Designing a Minibinder for a Helical Face of a DUF659 Protein

A protein surface that mixes hydrocarbon with charge poses a double problem: a binder must cover the nonpolar side chains without stranding the polar ones away from water. The target here, a DUF659 domain-containing protein from Pancrustacea (possibly a single domain of it), presents such a surface, with leucine, valine and isoleucine lying among threonines and charged residues on its helices.

Target sequence: MIHVTCLAHGLQRVAETVRFTYANVNTMISSVKKVFLKAPSRLQLFREIAVGIPLPPTPIITRWGTWIEAANYYAENFEVIKDVFNQLDPEESQSIKEAQSILRKKGIKEDLIFIRGNLACISVAITKLEERGLPLQKNISITEEVVSSLSELKKGTSLVN

The starting design is a three-helix minibinder of 90 residues: DPEFDRLIDRIDREFNRAKREFLRAYRRRGDAEARELYRQMRRVDRRFRRVIREYRRLAREGRDEARQAQLVVIAQLLLFVMELLAAQIQ

Co-folded model of the target and the binder:
């Protein structure tokens, strides 16, 4: 099972690198999620302000692509999420205070937009890579397509030509 | 960014190790599948070297931190590809 172990280890390291590279976004996702866990009144407030918008997703630790999907949710709904948090009392809990702080950090919205515009293909690729029974050559092809999509090597392709 | 520098240096070392593992296995092969995998390995290696070179240039110049971060992610993905190639050739 060296094949399966190598794939899982490699995917975990990719996910860790992305989360490390965008640490403020990672903190935002966890802090905002924490505010709504087992908090019926806060959930009610969310539904009243963010009409028609689903609750913030909970990334699944064993499904690392769900972190990218969570980042995309916040990129799309950033201003409404800020409106909800402006209505929450920071003295009610430390999690509210932390979430308000990170949502106000300069650059956080720009990071979210960058992830959506440039890293969205990673979420699609992870779904494909999590399919069982794929030949290693197919996994290589999927991953190389992601690299090509992310590459700013405007010097043309990295082809030998 | 010193943290990115350390991560890039680690990724570079791991990439070179995976490439050596690939080449070790390749020397025991002589078939068309192995030759195709070798061509793929060479393309990935060239892309990786360009990524590392661009990262280090930007880091030295203190420019474009958004691009630096993107290059770290790309380097990690290319390491993953090289590890898969090394597994495939076994």
């Amino acid at each position: 099972m060296i094949h399966v172990t190598c794939l899982a280890h490699g995917l975990q390291r990719v996910a860790e690198t992305v989360r490390f590279t965008y640490a403020n976004v990672n903190t935002m996702i966890s802090s905002v999620k924490k505010v709504f866990l087992k908090a019926p009144s806060r959930l009610q407030l969310f539904r009243e302000i963010a009409v028609g918008i689903p609750l913030p997703p909970t990334p699944i630790i064993t499904r690392w692509g769900t972190w990218i999907e969570a980042a995309n949710y916040y990129a799309e709904n950033f201003e409404v999420i800020k409106d909800v948090f402006n209505q929450l009392d920071p003295e009610e809990s430390q999690s509210i205070k932390e979430a308000q702080s990170i949502l106000r950090k300069k650059g956080i919205k720009e990071d979210l937009i960058f992830i959506r515009g440039n890293l969205a293909c990673i979420s699609v690729a992870i779904t494909k890579l999590e399919e069982r029974g794929l030949p290693l050559q197919k996994n290589i092809s999927i991953t190389e397509e992601v690299v090509s999509s992310l590459s700013e090597l405007k010097k043309g392709t990295s082809l030998v030509n | 960014d010193p943290e990115f520098d350390r991560l890039i240096d680690r990724i570079d070392r791991e990439f070179n190790r995976a490439k050596r593992e690939f080449l070790r296995a390749y020397r025991r092969r002589g078939d068309a599948e192995a030759r195709e995998l070798y061509r793929q390995m060479r393309r990935v290696d060239r892309r990786f070297r360009r990524v590392i070179r661009e990262y280090r240039r930007l880091a030295r110049e203190g420019r474009d931190e958004a691009r630096q971060a993107q290059l770290v992610v790309i380097a990690q993905l290319l390491l993953f590809v090289m590890e898969l190639l090394a597994a495939q050739i076994q």

Every structure and outcome described here is computed, and none comes from measurement. Each round mutates the current lead, the best design so far, and mutations always refer to the binder.

Round 1 introduces R67Y in helix 3, and the variant outperforms the starting design in silico. Arg67 only grazes target Leu150 and Ser151, whereas Tyr67 rests against target Lys154 and hydrogen-bonds to it. An aromatic ring with a hydroxyl probably suits a lysine neighbour better than another positive charge does. This variant becomes the current lead.

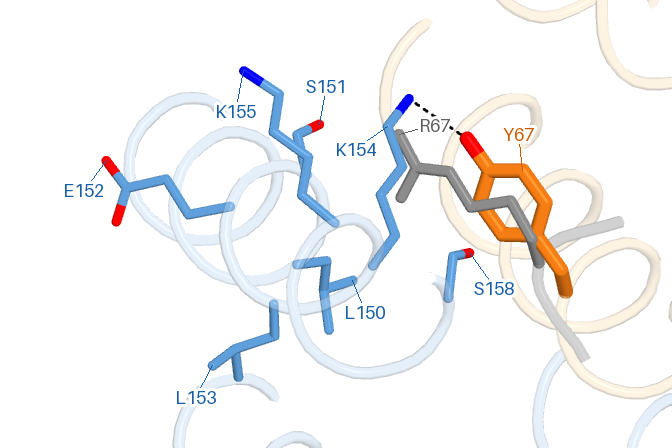
R67Y is shown with the old side chain in gray, the new one in orange and target residues, including Leu150, Ser151 and Lys154, in blue. These views use one predicted model apiece and draw its polar contacts as dashes; a bond that most other predictions lack is treated as absent in the text.

Round 2 tries Q88K, which underperforms the current lead in silico by a wide margin. Gln88, near the end of helix 3, lies against target Leu136 and Gln137. With lysine there, the binder can no longer be placed reliably on the target. A charge may be poorly tolerated beside that leucine, but there are no trustworthy new contacts to confirm this.

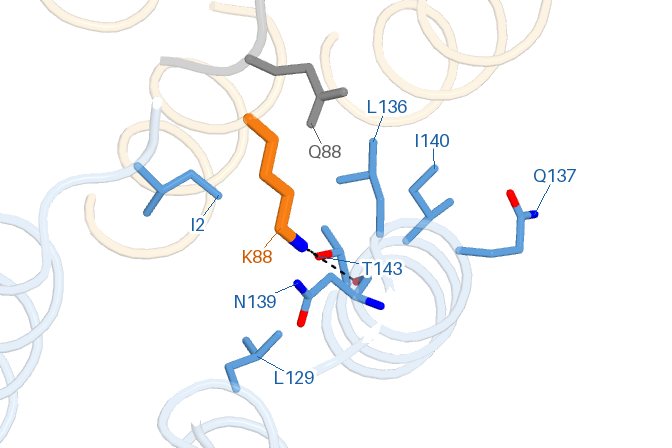
Q88K is shown with target Leu136, Gln137, Asn139 and Ile140.

In round 3, the loop mutation D64L performs about as well as the current lead. Neither aspartate nor leucine keeps a contact with the target. Binder Arg47 and Arg50 shift their contacts without net benefit, and Asp64 stays.

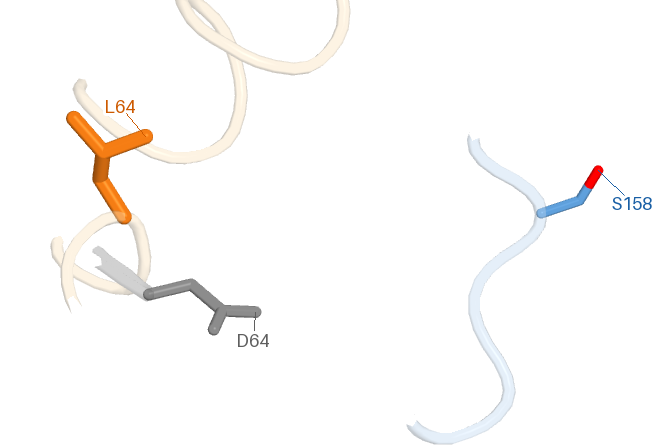
D64L is shown with target Ser158.

Round 4 combines F4V, R10K and L79F, and the result underperforms in silico. In helix 1, Phe4 rests on target Thr21, while the smaller valine only brushes target Phe20. Lys10 makes no lasting contact, removing the close approach of Arg10 to the like charge of target Arg13. In helix 3, Phe79 leans on that arginine, which Leu79 hardly reaches. Lost bulk at position 4 could outweigh these apparent gains, but the effects cannot be separated. The set is discarded.

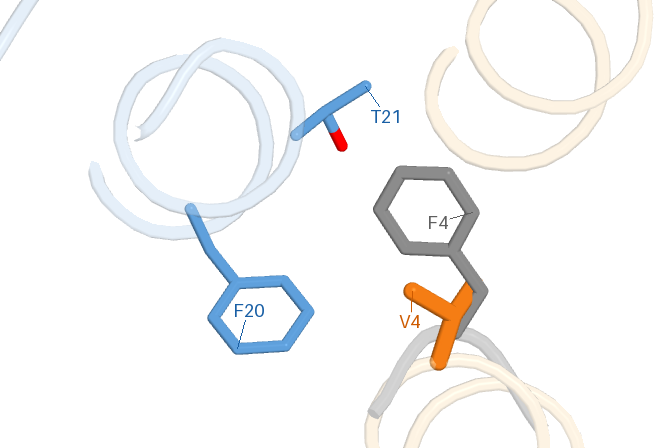
F4V is shown with target Phe20 and Thr21.

Round 5 makes E65R, early in helix 3, and it outperforms the current lead in silico. Neither side chain engages the target steadily, and binder Glu3 loses its contact with target Phe20, so the contacts do not explain the gain. Arg65 is carried forward.

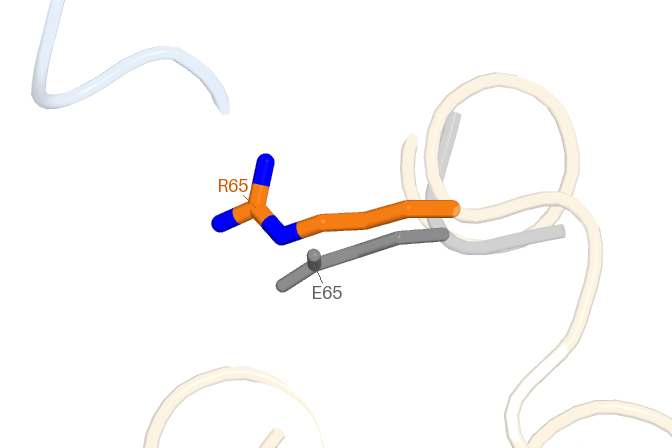
E65R is shown with no target residue close enough to draw.

With Q76Y and V81R, the round 6 variant underperforms severely in silico. Both positions lie in the middle of helix 3. Gln76 fits against target Arg13, Val14 and Thr17 and hydrogen-bonds to the threonine, while Val81 meets target Thr143 and Glu144. The variant yields no dependable arrangement of the complex. Either larger side chain might crowd a closely fitted surface, though neither is tested alone, and both are dropped.

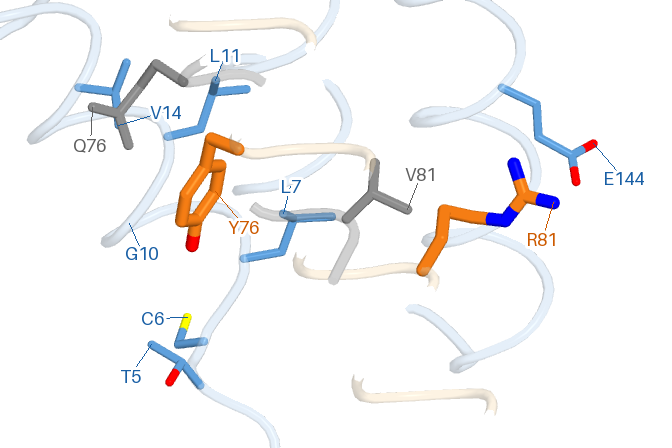
Q76Y and V81R are shown with target residues including Leu7, Gly10, Leu11, Val14 and Glu144.

Round 7 tests F4L and comes out level with the current lead. Leucine lies against target Thr21 as phenylalanine does, which suggests that this helix 1 contact does not require an aromatic ring. Phe4 is retained.

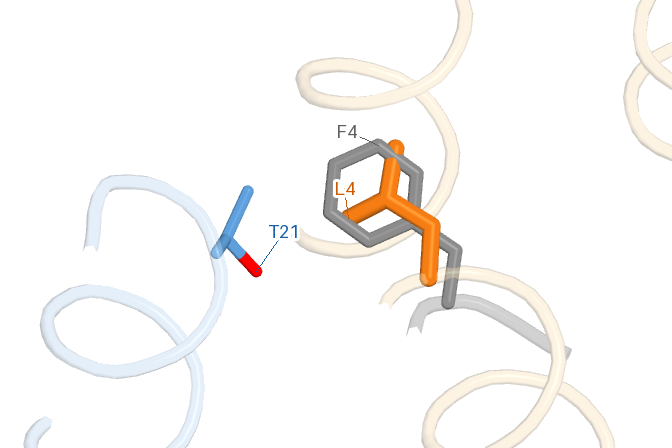
F4L is shown with target Thr21.

E3A, in round 8, makes little difference in silico. In the current lead, Glu3 has no persistent partner on the target, and alanine finds none either. The mutation is not kept.

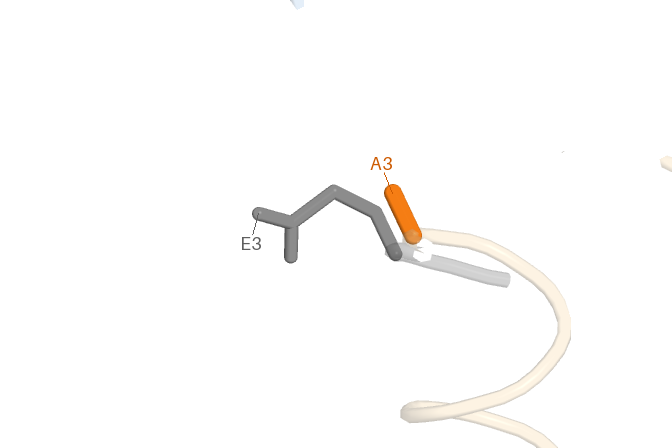
E3A is shown with no target residue near enough to appear.

Round 9 brings together R47G, Y67Q and F80M, and it underperforms heavily in silico. Arg47 in helix 2 touches target Val147 and hydrogen-bonds to target Ser148; glycine does neither, and it also tends to destabilize helices. Gln67 stays against target Lys154, as tyrosine does in the current lead. Phe80 in helix 3 covers target Leu7, Gly10, Leu11 and Thr143, and methionine loses the first of these. This round alone cannot apportion the cost, and the lead stands.

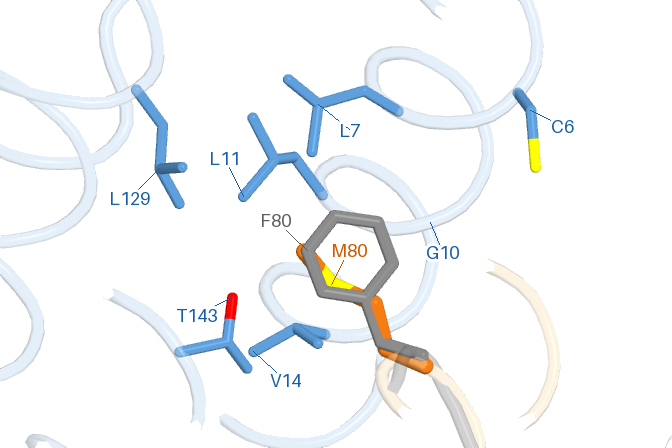
F80M is shown with target Leu7, Gly10, Leu11 and Thr143.

Round 10 shortens a helix 1 side chain with E14D, and the variant roughly matches the current lead. Glu14 forms a salt bridge with target Arg13 that aspartate does not maintain. The bridge appears to contribute little, perhaps because water competes for exposed charges. Glu14 remains.

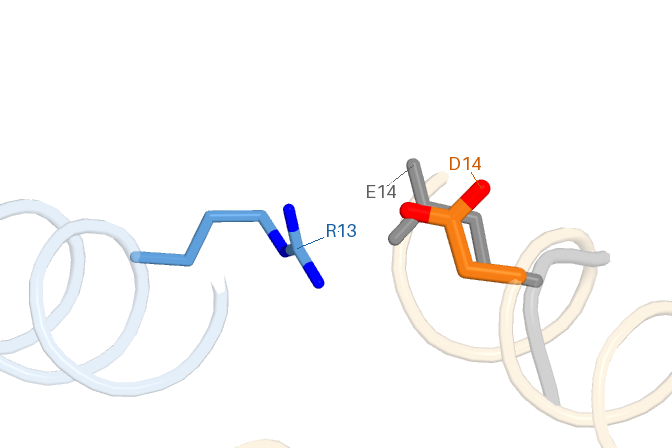
E14D is shown with target Arg13.

Round 11 makes F80M by itself, which underperforms in silico. Methionine keeps target Gly10 and Leu11 but gives up the ring's contacts with target Leu7 and Thr143. A glycine leaves a hollow on a helix surface, and a broad, rigid ring plausibly fills it better than a flexible chain. The loss is smaller than in round 9, implying that R47G, Y67Q or both add to the cost there. Phe80 stays.

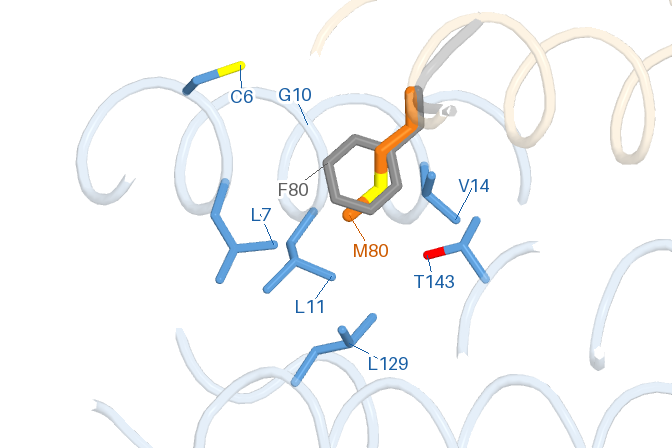
F80M is shown among target Leu7, Gly10, Leu11, Val14, Leu129 and Thr143.

In round 12, L78R leaves the computed performance essentially unchanged. Leu78 in helix 3 touches target Val147, and arginine preserves that contact while adding a salt bridge to target Glu144. Elsewhere, binder Arg47 and Gln88 lose their hydrogen bonds to target Ser148 and Gln137, which may offset the new pairing. The lead keeps Leu78.

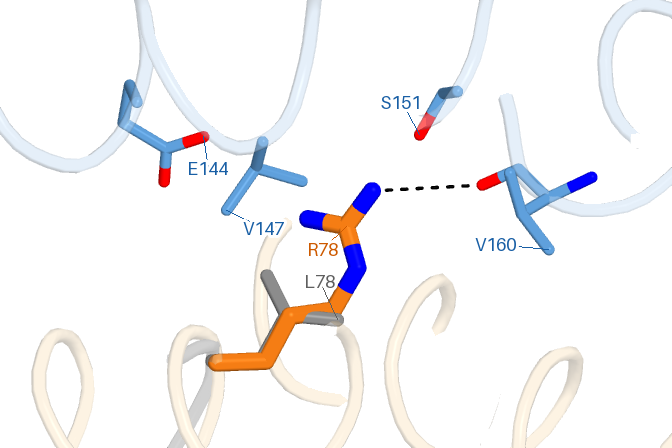
L78R is shown with target Glu144, Val147, Ser151 and Val160.

Round 13 pairs V73I with A87L, and together they outperform the current lead in silico. Val73 contacts target Val18 and Thr21; Ile73 keeps the valine, while binder Val72 takes up the threonine. Farther along helix 3, Ala87 scarcely reaches target His3 and Leu136, whereas Leu87 settles against target Cys6. Extra nonpolar bulk is a likely benefit, although neither mutation can be credited separately. Both enter the lead.

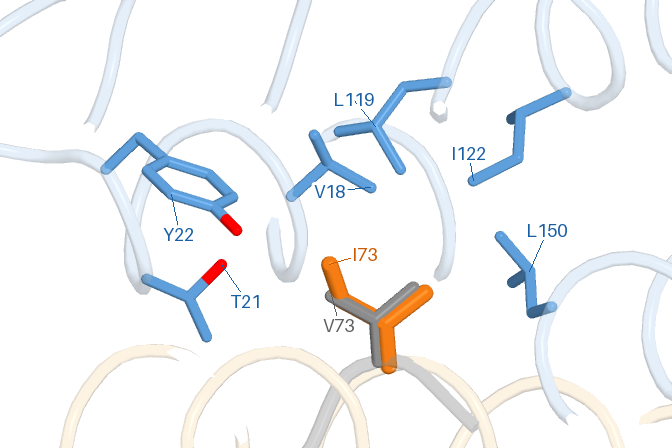
V73I is shown with target residues including Val18, Thr21, Leu119 and Ile122.

Round 14 introduces L84Q, and the variant underperforms sharply in silico. Leu84 in helix 3 sits against target Asn139 and Ile140. Glutamine still touches the isoleucine and even hydrogen-bonds to the asparagine. That bond probably fails to repay the cost of taking an amide out of water and giving up leucine's nonpolar surface. Leu84 is kept.

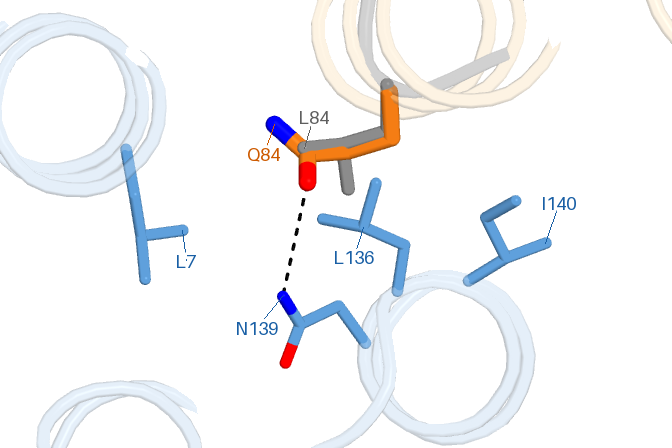
L84Q is shown with target Leu7, Leu136, Asn139 and Ile140.

E3A, I74E and L84Q make up round 15, which also underperforms greatly in silico. Alanine removes the contact with target Phe20 that Glu3 has regained in the current lead. Glu74 keeps the contact of Ile74 with target Leu150, reaches target Val147 and hydrogen-bonds to target Ser151. Gln84 retains target Ile140 but loses target Asn139. Since L84Q alone causes a large loss, it could account for this one. None is carried forward.

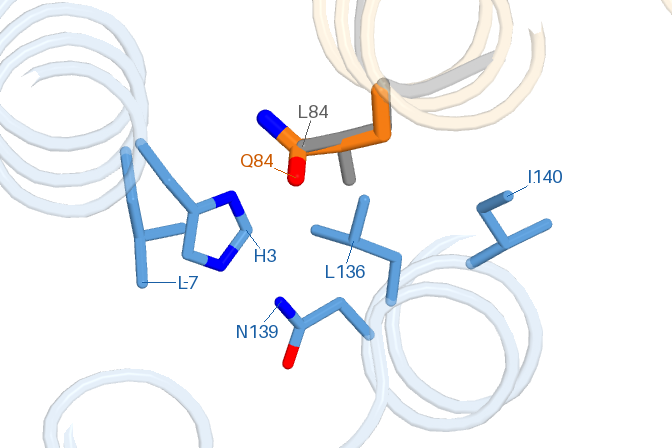
L84Q is shown with target His3, Leu7, Leu136, Asn139 and Ile140.

Round 16 tries I74R, which performs on a par with the current lead. Arginine maintains the isoleucine's contact with target Leu150 and extends to target Ser151. Its hydrocarbon stem may stand in for isoleucine while its charged tip stays in water. Ile74 remains.

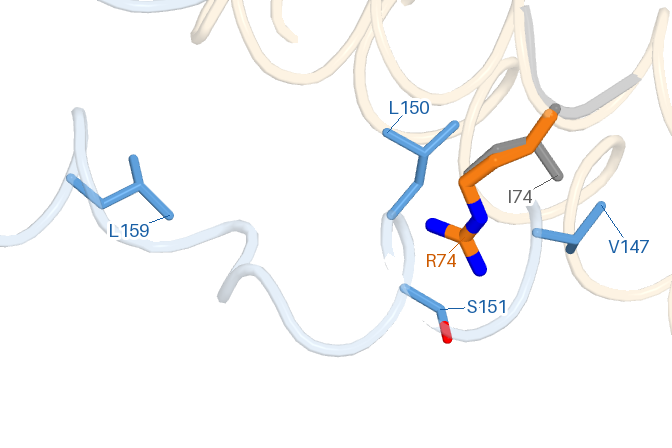
I74R is shown with target Val147, Leu150, Ser151 and Leu159.

In round 17, L37I has no appreciable effect in silico. Leu37 in helix 2 only skims target Gln137, and isoleucine has no regular contact, so little seems to be at stake. The lead is unchanged.

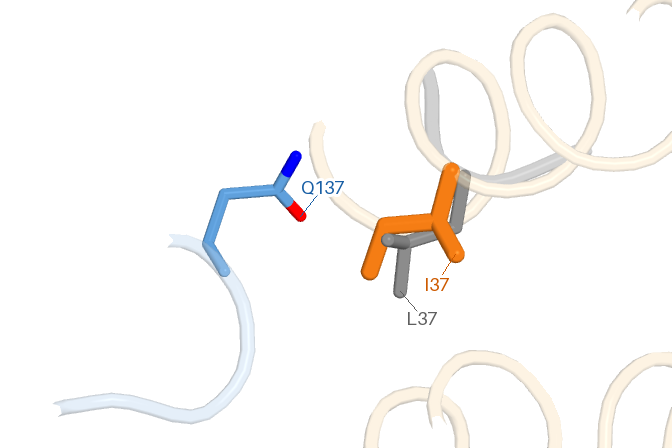
L37I is shown with target Gln137.

Round 18 combines A69I, Q70V and L87A, and the variant outperforms the current lead in silico. Ile69 lies against target Thr21 and Tyr22, which alanine hardly reaches. Val70 gives up the hydrogen bond from Gln70 to the backbone of target Leu150, but keeps target Phe114 and adds nonpolar contacts with target Leu150 and Leu153. Position 87 returns to alanine, leaving target Cys6 and only grazing target Leu136. Better nonpolar coverage by positions 69 and 70 is a reasonable explanation, though no mutation is isolated. All three are adopted.

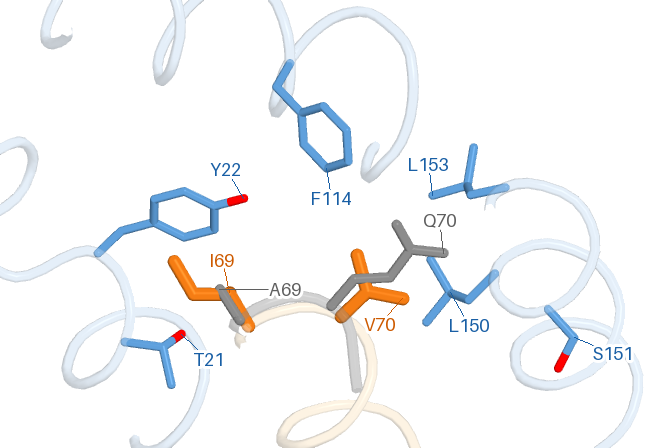
Q70V and A69I are shown with target Thr21, Tyr22, Phe114, Leu150 and Leu153.

The round 18 design is the best overall. It carries E65R, R67Y, A69I, Q70V and V73I, far outperforms the starting design in silico, and has a confidently predicted interface.

Final sequence: DPEFDRLIDRIDREFNRAKREFLRAYRRRGDAEARELYRQMRRVDRRFRRVIREYRRLAREGRDRAYQIVLVIIAQLLLFVMELLAAQIQ

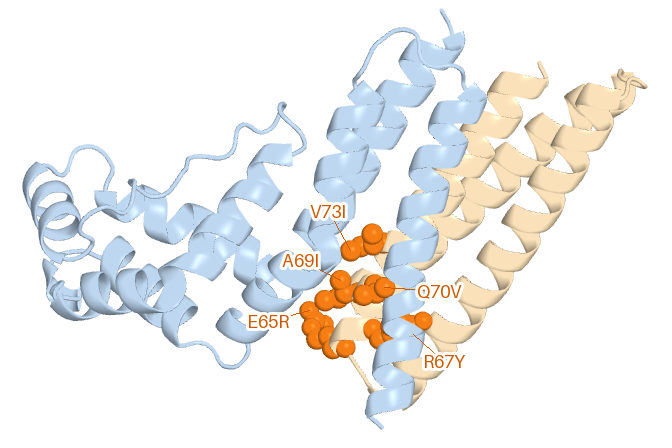
The final complex is shown with the target in pale blue, the binder in pale orange and the side chains that differ from the start as orange spheres.

Against this target, the predictions favor a binder that lays one largely nonpolar helix along the site. The clearest preferences are for an aromatic ring at binder position 80, over target Gly10 and its neighbouring leucines, and for leucine at 84, against target Ile140. Binder Leu77, Val81 and Leu85 continue this surface, though their individual contributions are untested. Earlier in the helix, the predictions favor tyrosine at 67 beside target Lys154 and, on evidence from combined mutations, branched nonpolar residues at 69, 70 and 73. Arginine at 65 is also favored, for no reason visible in the contacts. Neutral glutamines at 76 and 88 supply modelled hydrogen bonds to target Thr17 and Gln137.

The flanks appear more forgiving. Binder positions 74 and 78 each accept arginine and position 4 accepts leucine, while removing a salt bridge at 14 or adding one at 78 changes little. The predictions disfavor a polar amide at 84, lysine at 88, methionine in place of the ring at 80, and bulky replacements at 76 and 81 together. At this site, a new hydrogen bond is not expected to make up for the loss of a well-placed nonpolar side chain.